# A nanobody against a helical site on a DUF7878 protein

A tryptophan, offering a broad aromatic face and a ring NH that can donate a hydrogen bond, lies at the heart of this largely helical site. The target is a DUF7878 domain-containing protein from a Chloroflexota bacterium, possibly one domain of it, and the binder is a nanobody. All structures and outcomes here are model predictions, with no experiment behind them.

Target sequence: MISIDFRDARIDGRRPTERHEVLLRIVARLVVTDDGTELFAESEFPIVELAQHLWRWLRVGAVNNSGFTYKSMESEQEDLLWFARESDGWSIGSADRKIAAGVRLEEIRTASERFVDRVSVEIPGSLGVPVRDVIVGS

Starting nanobody, numbered sequentially along the chain: QVQLQESGGGLVQPGGSLRLSCAASGTNIAILNAGWYRQAPGKERELVASIFLGLRTKYAESVEGRFTISRDNVKNTLYLQMNSLKPEDTAMYYCRDEDTDSWGQGTQVTVSS

A model of the two together, with the target as the first chain:
């Protein structure tokens, strides 16, 4: 089963007070696993911004079988995480690297929901930064 | 905006059960951050149950243990299972998509012998 997780979340720099700071200054080691086997990891990953992009994809993209591409405002790489529909299922990747293939959309959706939920709960709990309104765009 | 339609209300005896449904009409937007509210005559509208991503639920004290909120991702439909209904549960029930602040038109639940 695919999982999208993070470890060692921290505030990069001074405590964020503006929306764009909350999106970009909370970084962690992003980890993608399959049944506990690490397939991909990336340090200094802006997990709140990723959560916001995943929320929007879950609301519209996933229900329409559309692909997902996360492009950070401050990254030199355009596609830090992507999901693509293929003939034999879905693929997960980062930039030019395919992390997993033949994945069911429901697995990716469930992993994405769990990730967004974890960020929404753990970041306020551990770092004292409210993030839910930033993620859902209320 | 999401257009929401409730269904499943009706007349039921005390102790009975009903299942309310809320579907997004004419739109392909997932209902992920949502709630059920109710309003009895002469009272303010109150939150009954809420759900976030199908993972976190919250209930009004008066319904906890009797009502269950859930989502079906495939049907993009929000549910409220209401068991052990009481006359005090009589109200118009509304679903709300919290992110767009969109409301359905409501479905009447009447609990009477």
């Amino acid at each position: 089963m695919i999982s999208i997780d993070f470890r060692d979340a921290r505030i990069d720099g001074r405590r964020p007070t503006e929306r764009h700071e909350v999106l970009l200054r909370i970084v962690a080691r992003l980890v993608v696993t399959d049944d506990g086997t690490e397939l991909f990891a990336e340090s200094e990953f802006p997990i709140v911004e990723l959560a916001q992009h995943l929320w929007r994809w879950l609301r519209v993209g996933a229900v329409n079988n559309s692909g997902f591409t996360y492009k950070s405002m401050e990254s030199e790489q355009e596609d830090l995480l992507w999901f693509a529909r293929e003939s034999d299922g879905w693929s997960i990747g980062s930039a030019d690297r395919k992390i997993a293939a033949g994945v069911r959309l429901e697995e990716i959706r469930t992993a994405s929901e769990r990730f967004v939920d974890r960020v929404s709960v753990e970041i306020p709990g551990s770092l004292g930064v409210p993030v839910r309104d930033v993620i859902v765009g209320s | 905006q999401v257009q929401l339609q409730e269904s499943g209300g009706g007349l039921v005896q005390p102790g009975g059960s009903l299942r309310l449904s809320c579907a997004a009409s004419g739109t392909n937007i997932a209902i992920l951050n949502a709630g059920w509210y109710r309003q009895a005559p002469g009272k303010e509208r109150e939150l009954v149950a809420s759900i976030f991503l199908g993972l976190r639920t919250k209930y009004a004290e008066s319904v906890e243990g009797r009502f269950t909120i859930s989502r079906d991702n495939v049907k993009n439909t929000l549910y409220l299972q209401m068991n052990s209904l009481k006359p005090e549960d009589t109200a118009m029930y509304y679903c709300r998509d919290e992110d767009t602040d969109s409301w359905g038109q409501g479905t009447q639940v009447t609990v009477s012998s």

The tryptophan is target W55, contacted by all three binder CDR loops. Nearby, target R59 lies between CDR1 and CDR3, while target E113 and D117 face CDR2. Each variant is built on and compared with the reference, the best design so far.

## F52Y/D99E

Binder F52, in CDR2, rests on target W55, R132 and V136. Binder D99, in CDR3, touches target W55 and forms a salt bridge with R59. Flag on F52Y/D99E: a large predicted affinity loss. No reliable pose emerges, and the original contacts do not explain why an added hydroxyl and methylene cost so much.

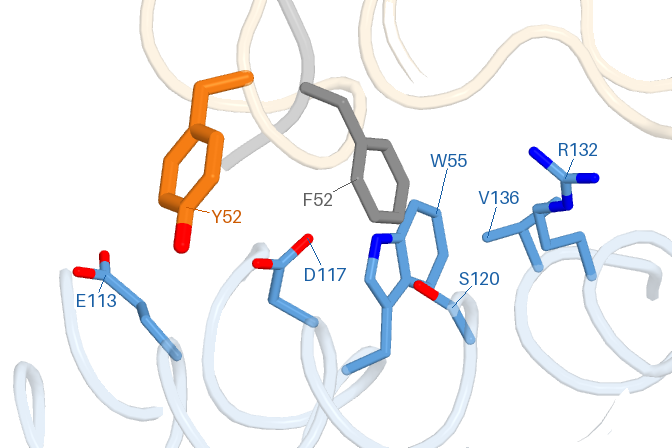
F52Y near target W55, S120, R132 and V136, with the old side chain gray, the new one orange and target residues blue. Each close-up shows one of several predicted models, with close polar atoms joined by dashes; the text counts only contacts that most of the models share.

## L53F/D97S

Binder L53, in CDR2, sits among target W55, E113, V116 and D117, while binder D97, in CDR3, pairs with target R59. When L53F/D97S is applied, predicted binding weakens sharply. The binder cannot be placed with confidence. Serine gives up the charge facing the arginine, though the bulkier phenylalanine may also contribute.

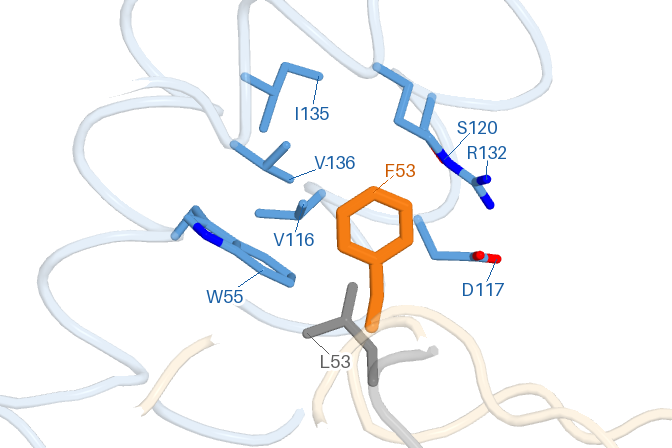
L53F near target W55, V116, D117 and V136.

## I29V/D99E

Binder I29, in CDR1, only grazes target R59 and V60, and binder D99 contacts target W55 and R59. Grafting I29V/D99E onto the reference leaves its predicted grip about the same. The valine settles against target R59, and the glutamate reaches V136 but lacks the salt bridge. These shifts may offset each other, and the starting design remains the reference.

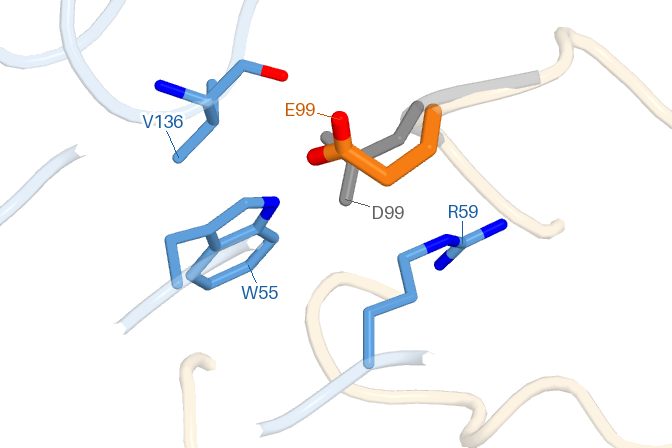
D99E beside target W55, R59 and V136.

## A30Y/L32M

In CDR1, binder A30 lies against target R59 and hydrogen-bonds to it, partly backbone to backbone. Binder L32 nestles against target W55, L58 and R59. For A30Y/L32M, the forecast is a large loss of affinity. No dependable pose remains. A tyrosine ring may crowd this close approach, or flexible methionine may fit less well than branched leucine.

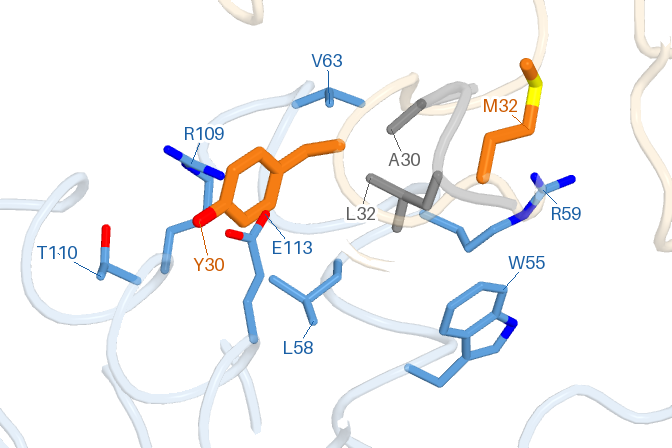
A30Y/L32M laid onto the earlier design's pose, near target W55, L58, R59 and R109.

## N28F/A30G

Binder N28, in CDR1, hydrogen-bonds to target N64, and binder A30 adjoins target R59. With N28F/A30G applied, predicted binding persists essentially unchanged. The phenylalanine merely brushes target R59 and V60, while glycine keeps the backbone hydrogen bonds, which need no side chain. Elsewhere, binder R71 gains a salt bridge to target E113, and binder F52 leaves target V136. The reference stands.

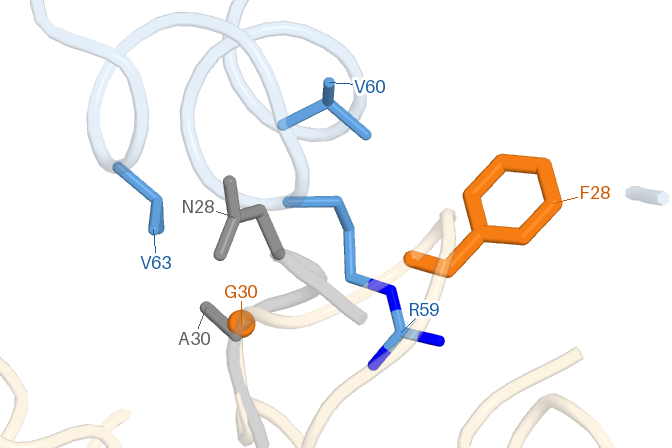
N28F/A30G near target R59, V60 and V63, with the old binder laid onto the new pose.

## L53Q/L55V

Binder L53 lies between target W55 and the helix bearing V116. Binder L55, also in CDR2, lies along target E113, R114 and D117. Grafting on L53Q/L55V greatly loosens the predicted grip. The model finds no convincing arrangement. Glutamine brings a polar amide to a partly hydrophobic spot and valine has less reach, so both may weaken packing.

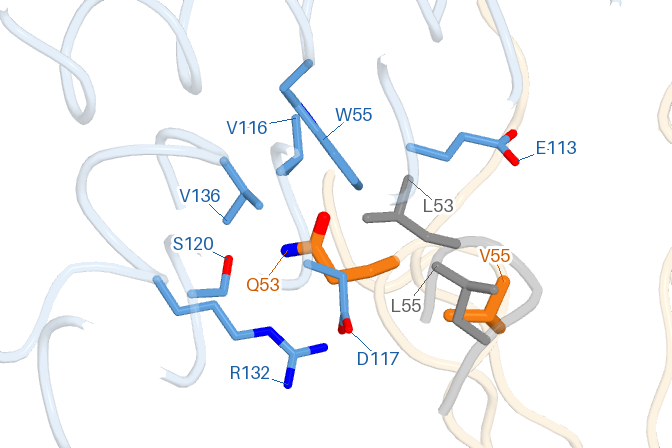
L53Q/L55V laid onto the earlier design's pose, near target W55, E113, V116 and D117.

## I29V/D97E

Binder I29 has only marginal contact with target R59 and V60, whereas binder D97 forms a salt bridge to that arginine. Flag on I29V/D97E: a steep drop in predicted affinity. The pose becomes uncertain. Since I29V was tolerated alongside D99E, suspicion falls on D97E, which keeps the charge but may hold it at an unsuitable distance.

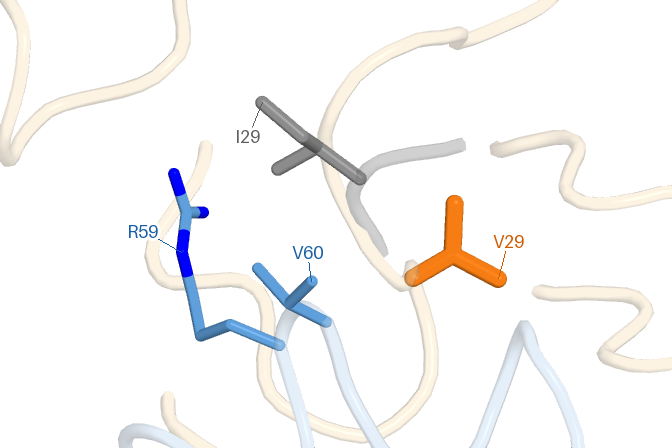
I29V laid onto the earlier design's pose, beside target R59 and V60.

## N33K/D99E

Binder N33, in CDR1, touches target W55 and hydrogen-bonds to R132. Binder D99 meets target W55 and R59. When N33K/D99E is applied, binding is predicted to strengthen, and this variant becomes the reference.

The lysine stays on target W55 but loses the bond to R132. The glutamate now hydrogen-bonds to target W55, keeps the R59 salt bridge and reaches V136. Elsewhere, binder N28 bonds to the backbone of target V63, binder R71 pairs with target E113, and binder F52 trades target V136 for S120. Glutamate's extra reach plausibly helps, but the earlier D99E variants show that it depends on its surroundings.

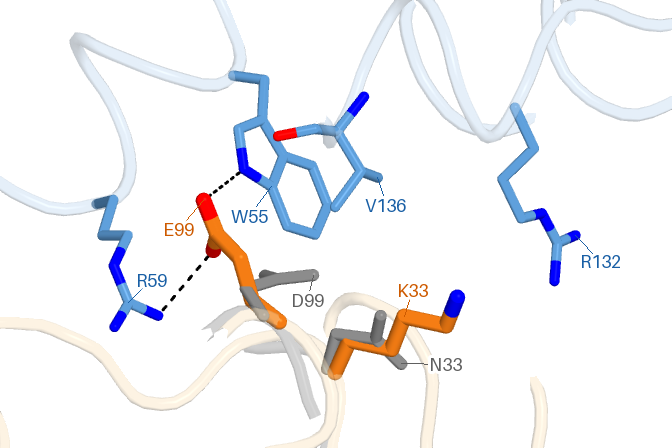
N33K/D99E around target W55, R59, R132 and V136.

## N28L/I29V

Binder N28 now hydrogen-bonds to target V63 and N64, and binder I29 leans on target R59. Grafting N28L/I29V onto the reference improves its predicted grip, and both changes carry forward. Leucine replaces the polar links with packing on target V63, while valine preserves the R59 contact. Nonpolar contact may be worth more here than hydrogen bonds that compete with water, though neither change is tested alone.

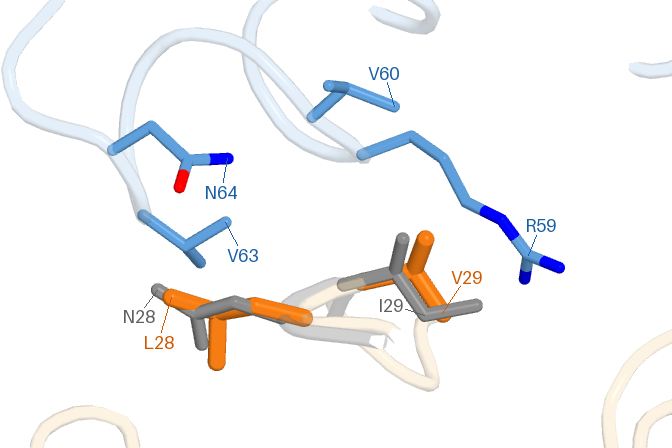
N28L/I29V beside target R59, V60, V63 and N64.

## L28Y/A30E

Binder L28 rests on target V63, and binder A30 hugs target R59. The forecast for L28Y/A30E is a loss of affinity. Tyrosine leaves target V63, showing just a backbone hydrogen bond with N64. Glutamate retains the bonds to target R59, touches V63 and adds a salt bridge to R109. That new ion pair apparently cannot repay the packing surrendered by leucine and alanine.

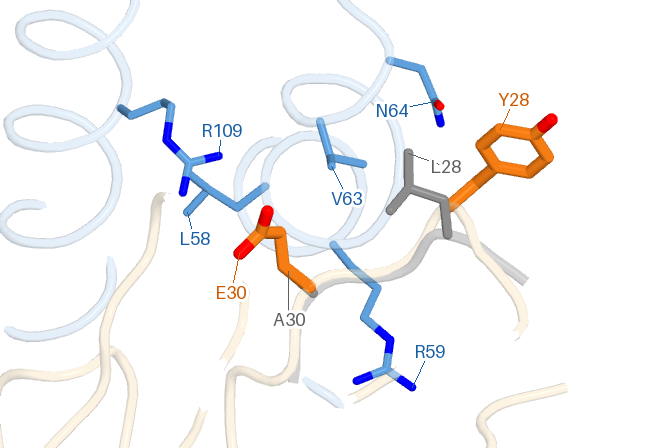
L28Y/A30E near target R59, V63, N64 and R109.

## L53Y/R56E

Binder L53 contacts target W55, E113, V116 and D117. Binder R56, in CDR2, touches target V121 and forms a salt bridge with D117. Once L53Y/R56E is applied, predicted binding falls steeply. No trustworthy pose is found. Charge reversal would turn attraction to target D117 into repulsion, and the large tyrosine may add strain.

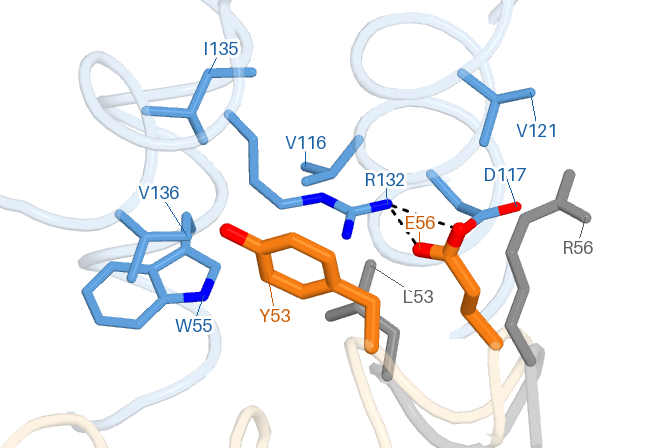
L53Y/R56E near target W55, V116, D117 and V121.

## L32H/E99V

Binder L32 sits against target W55, L58 and R59, while binder E99 makes polar bonds to target W55 and R59. Introducing L32H/E99V severely loosens the predicted grip. The binder has no well-defined placement. Histidine adds polarity at a largely nonpolar contact, and valine cannot make either of glutamate's side-chain bonds, so both are plausible causes.

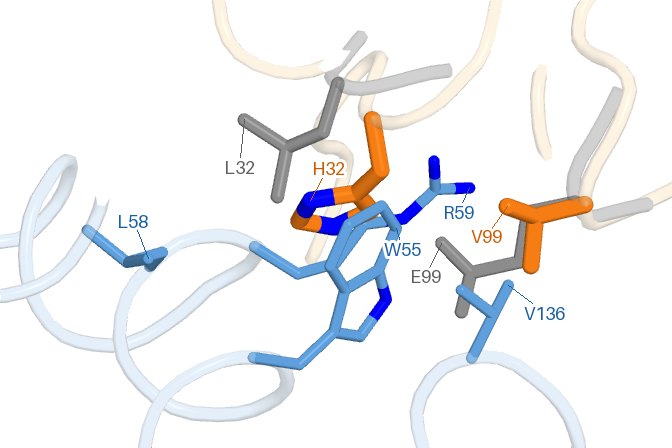
L32H/E99V laid onto the earlier design's pose, near target W55, L58, R59 and V136.

## D97Q/T100Y

In CDR3, binder D97 pairs with target R59, which binder T100 scarcely reaches. Flag on D97Q/T100Y: a major predicted affinity loss. The resulting pose is unreliable. Tyrosine's part is unknown, but serine, glutamate and glutamine at binder position 97 have each accompanied a steep loss, suggesting that aspartate's charge and short length both matter.

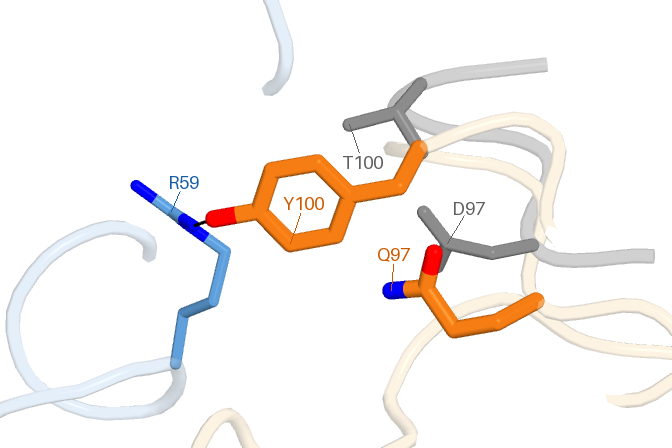
D97Q/T100Y beside target R59.

## L53I/E99Y

Binder L53 meets target W55 and V116 from CDR2, and binder E99 links target W55 and R59 from CDR3. When L53I/E99Y is applied, binding is expected to weaken greatly. No credible pose results. Tyrosine removes an acid from beside the arginine, and isoleucine, despite matching leucine's size, branches closer to the backbone. Either could disturb the fit.

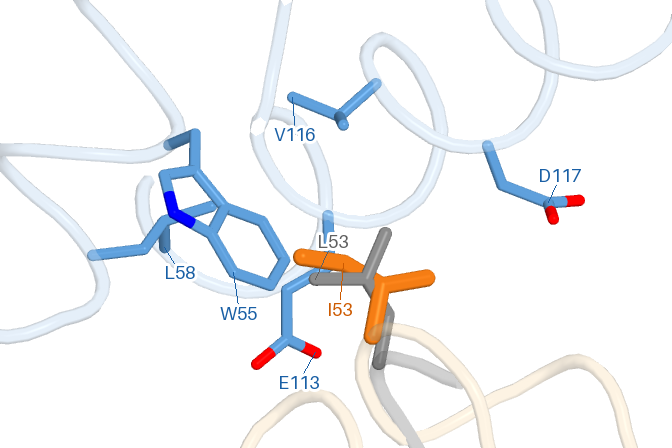
L53I among target W55, L58, E113, V116 and D117.

## L28S/E99D

Binder L28 covers target V63, and binder E99 engages target W55, R59 and V136. Grafting L28S/E99D onto the reference loosens its predicted grip by a wide margin. Serine loses the packing on target V63, showing only a backbone hydrogen bond with N64. Aspartate keeps the salt bridge to target R59 but gives up the W55 hydrogen bond and the V136 contact. Charge alone seems insufficient when both side chains are shortened.

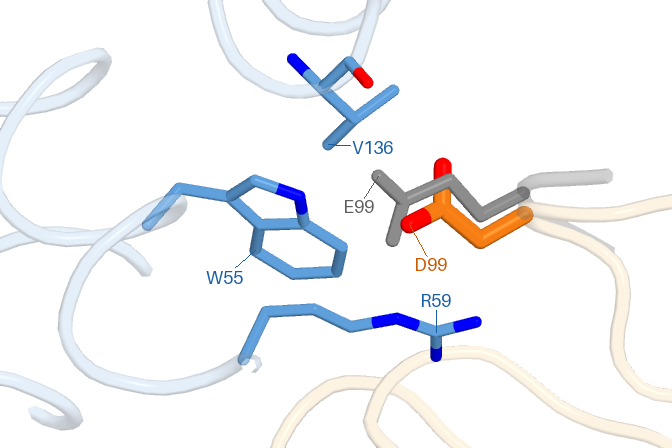
E99D beside target W55, R59 and V136.

## K33M/F52Y

Binder K33 lies on target W55, and binder F52 contacts target W55, S120 and R132. The forecast for K33M/F52Y is an affinity gain, making it the new reference.

Methionine keeps the contact with target W55 while removing a positive charge from the neighbourhood of R132. Tyrosine preserves the ring's packing and adds a hydrogen bond to target S120. Both may contribute. F52Y fared poorly with D99E in the starting design, so any benefit appears to depend on context, perhaps on the ring already lying against the serine.

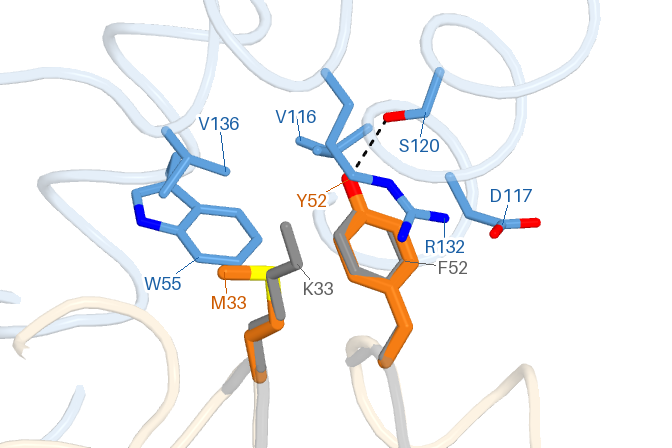
K33M/F52Y near target W55, S120 and R132.

## Y52T/L53F

Binder Y52 touches target W55 and R132 and bonds to S120, while binder L53 contacts target W55, E113, V116 and D117. With Y52T/L53F applied, predicted binding weakens.

Threonine hardly reaches target R132. Phenylalanine picks up target S120 and V136 but leaves E113. Binder N73 gains a hydrogen bond to target R109, yet binder L32 loses its packing on target R59, and binder L55 and R56 lose theirs on target D117. The new ring seems to fill tyrosine's vacated space only in part, while unsettling its neighbours.

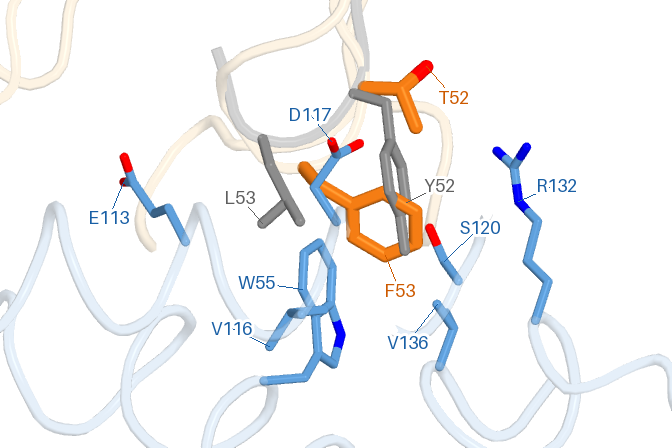
Y52T/L53F near target W55, E113, D117, S120, R132 and V136.

## What the target favors

The best design overall is the K33M/F52Y variant, which differs from the start by N28L/I29V/N33M/F52Y/D99E. It has a confidently modelled interface and far better predicted binding than the starting nanobody.

Final sequence: QVQLQESGGGLVQPGGSLRLSCAASGTLVAILMAGWYRQAPGKERELVASIYLGLRTKYAESVEGRFTISRDNVKNTLYLQMNSLKPEDTAMYYCRDEETDSWGQGTQVTVSS

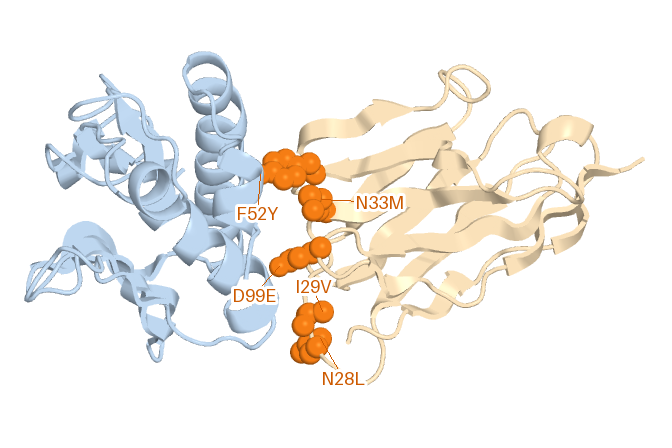
The final complex, with the target pale blue, the binder pale orange and side chains that differ from the start as orange spheres.

The predictions favor surrounding target W55 with hydrophobic side chains: binder L32, M33, L53 and Y52, whose hydroxyl also reaches target S120. For target R59 they favor two acids of different length, aspartate at binder position 97 and glutamate at 99, the latter also bonding to the tryptophan. A small residue at binder position 30 suits the backbone pairing with that arginine, with valine accommodated at 29.

Around this core, the models favor leucine at binder position 28 against target V63, leucine at 55 along the helix bearing target E113 and D117, and a positive charge at 56 facing that aspartate. In the framework, binder R71 pairs with target E113, and binder N73 hydrogen-bonds to target E106 and R109.

Because changes always come in pairs, individual blame remains an inference. Even so, the predictions argue against replacing binder L32, L53 or D97, removing the acid at 99, reversing the charge at 56, enlarging 30 or giving up the aromatic ring at 52.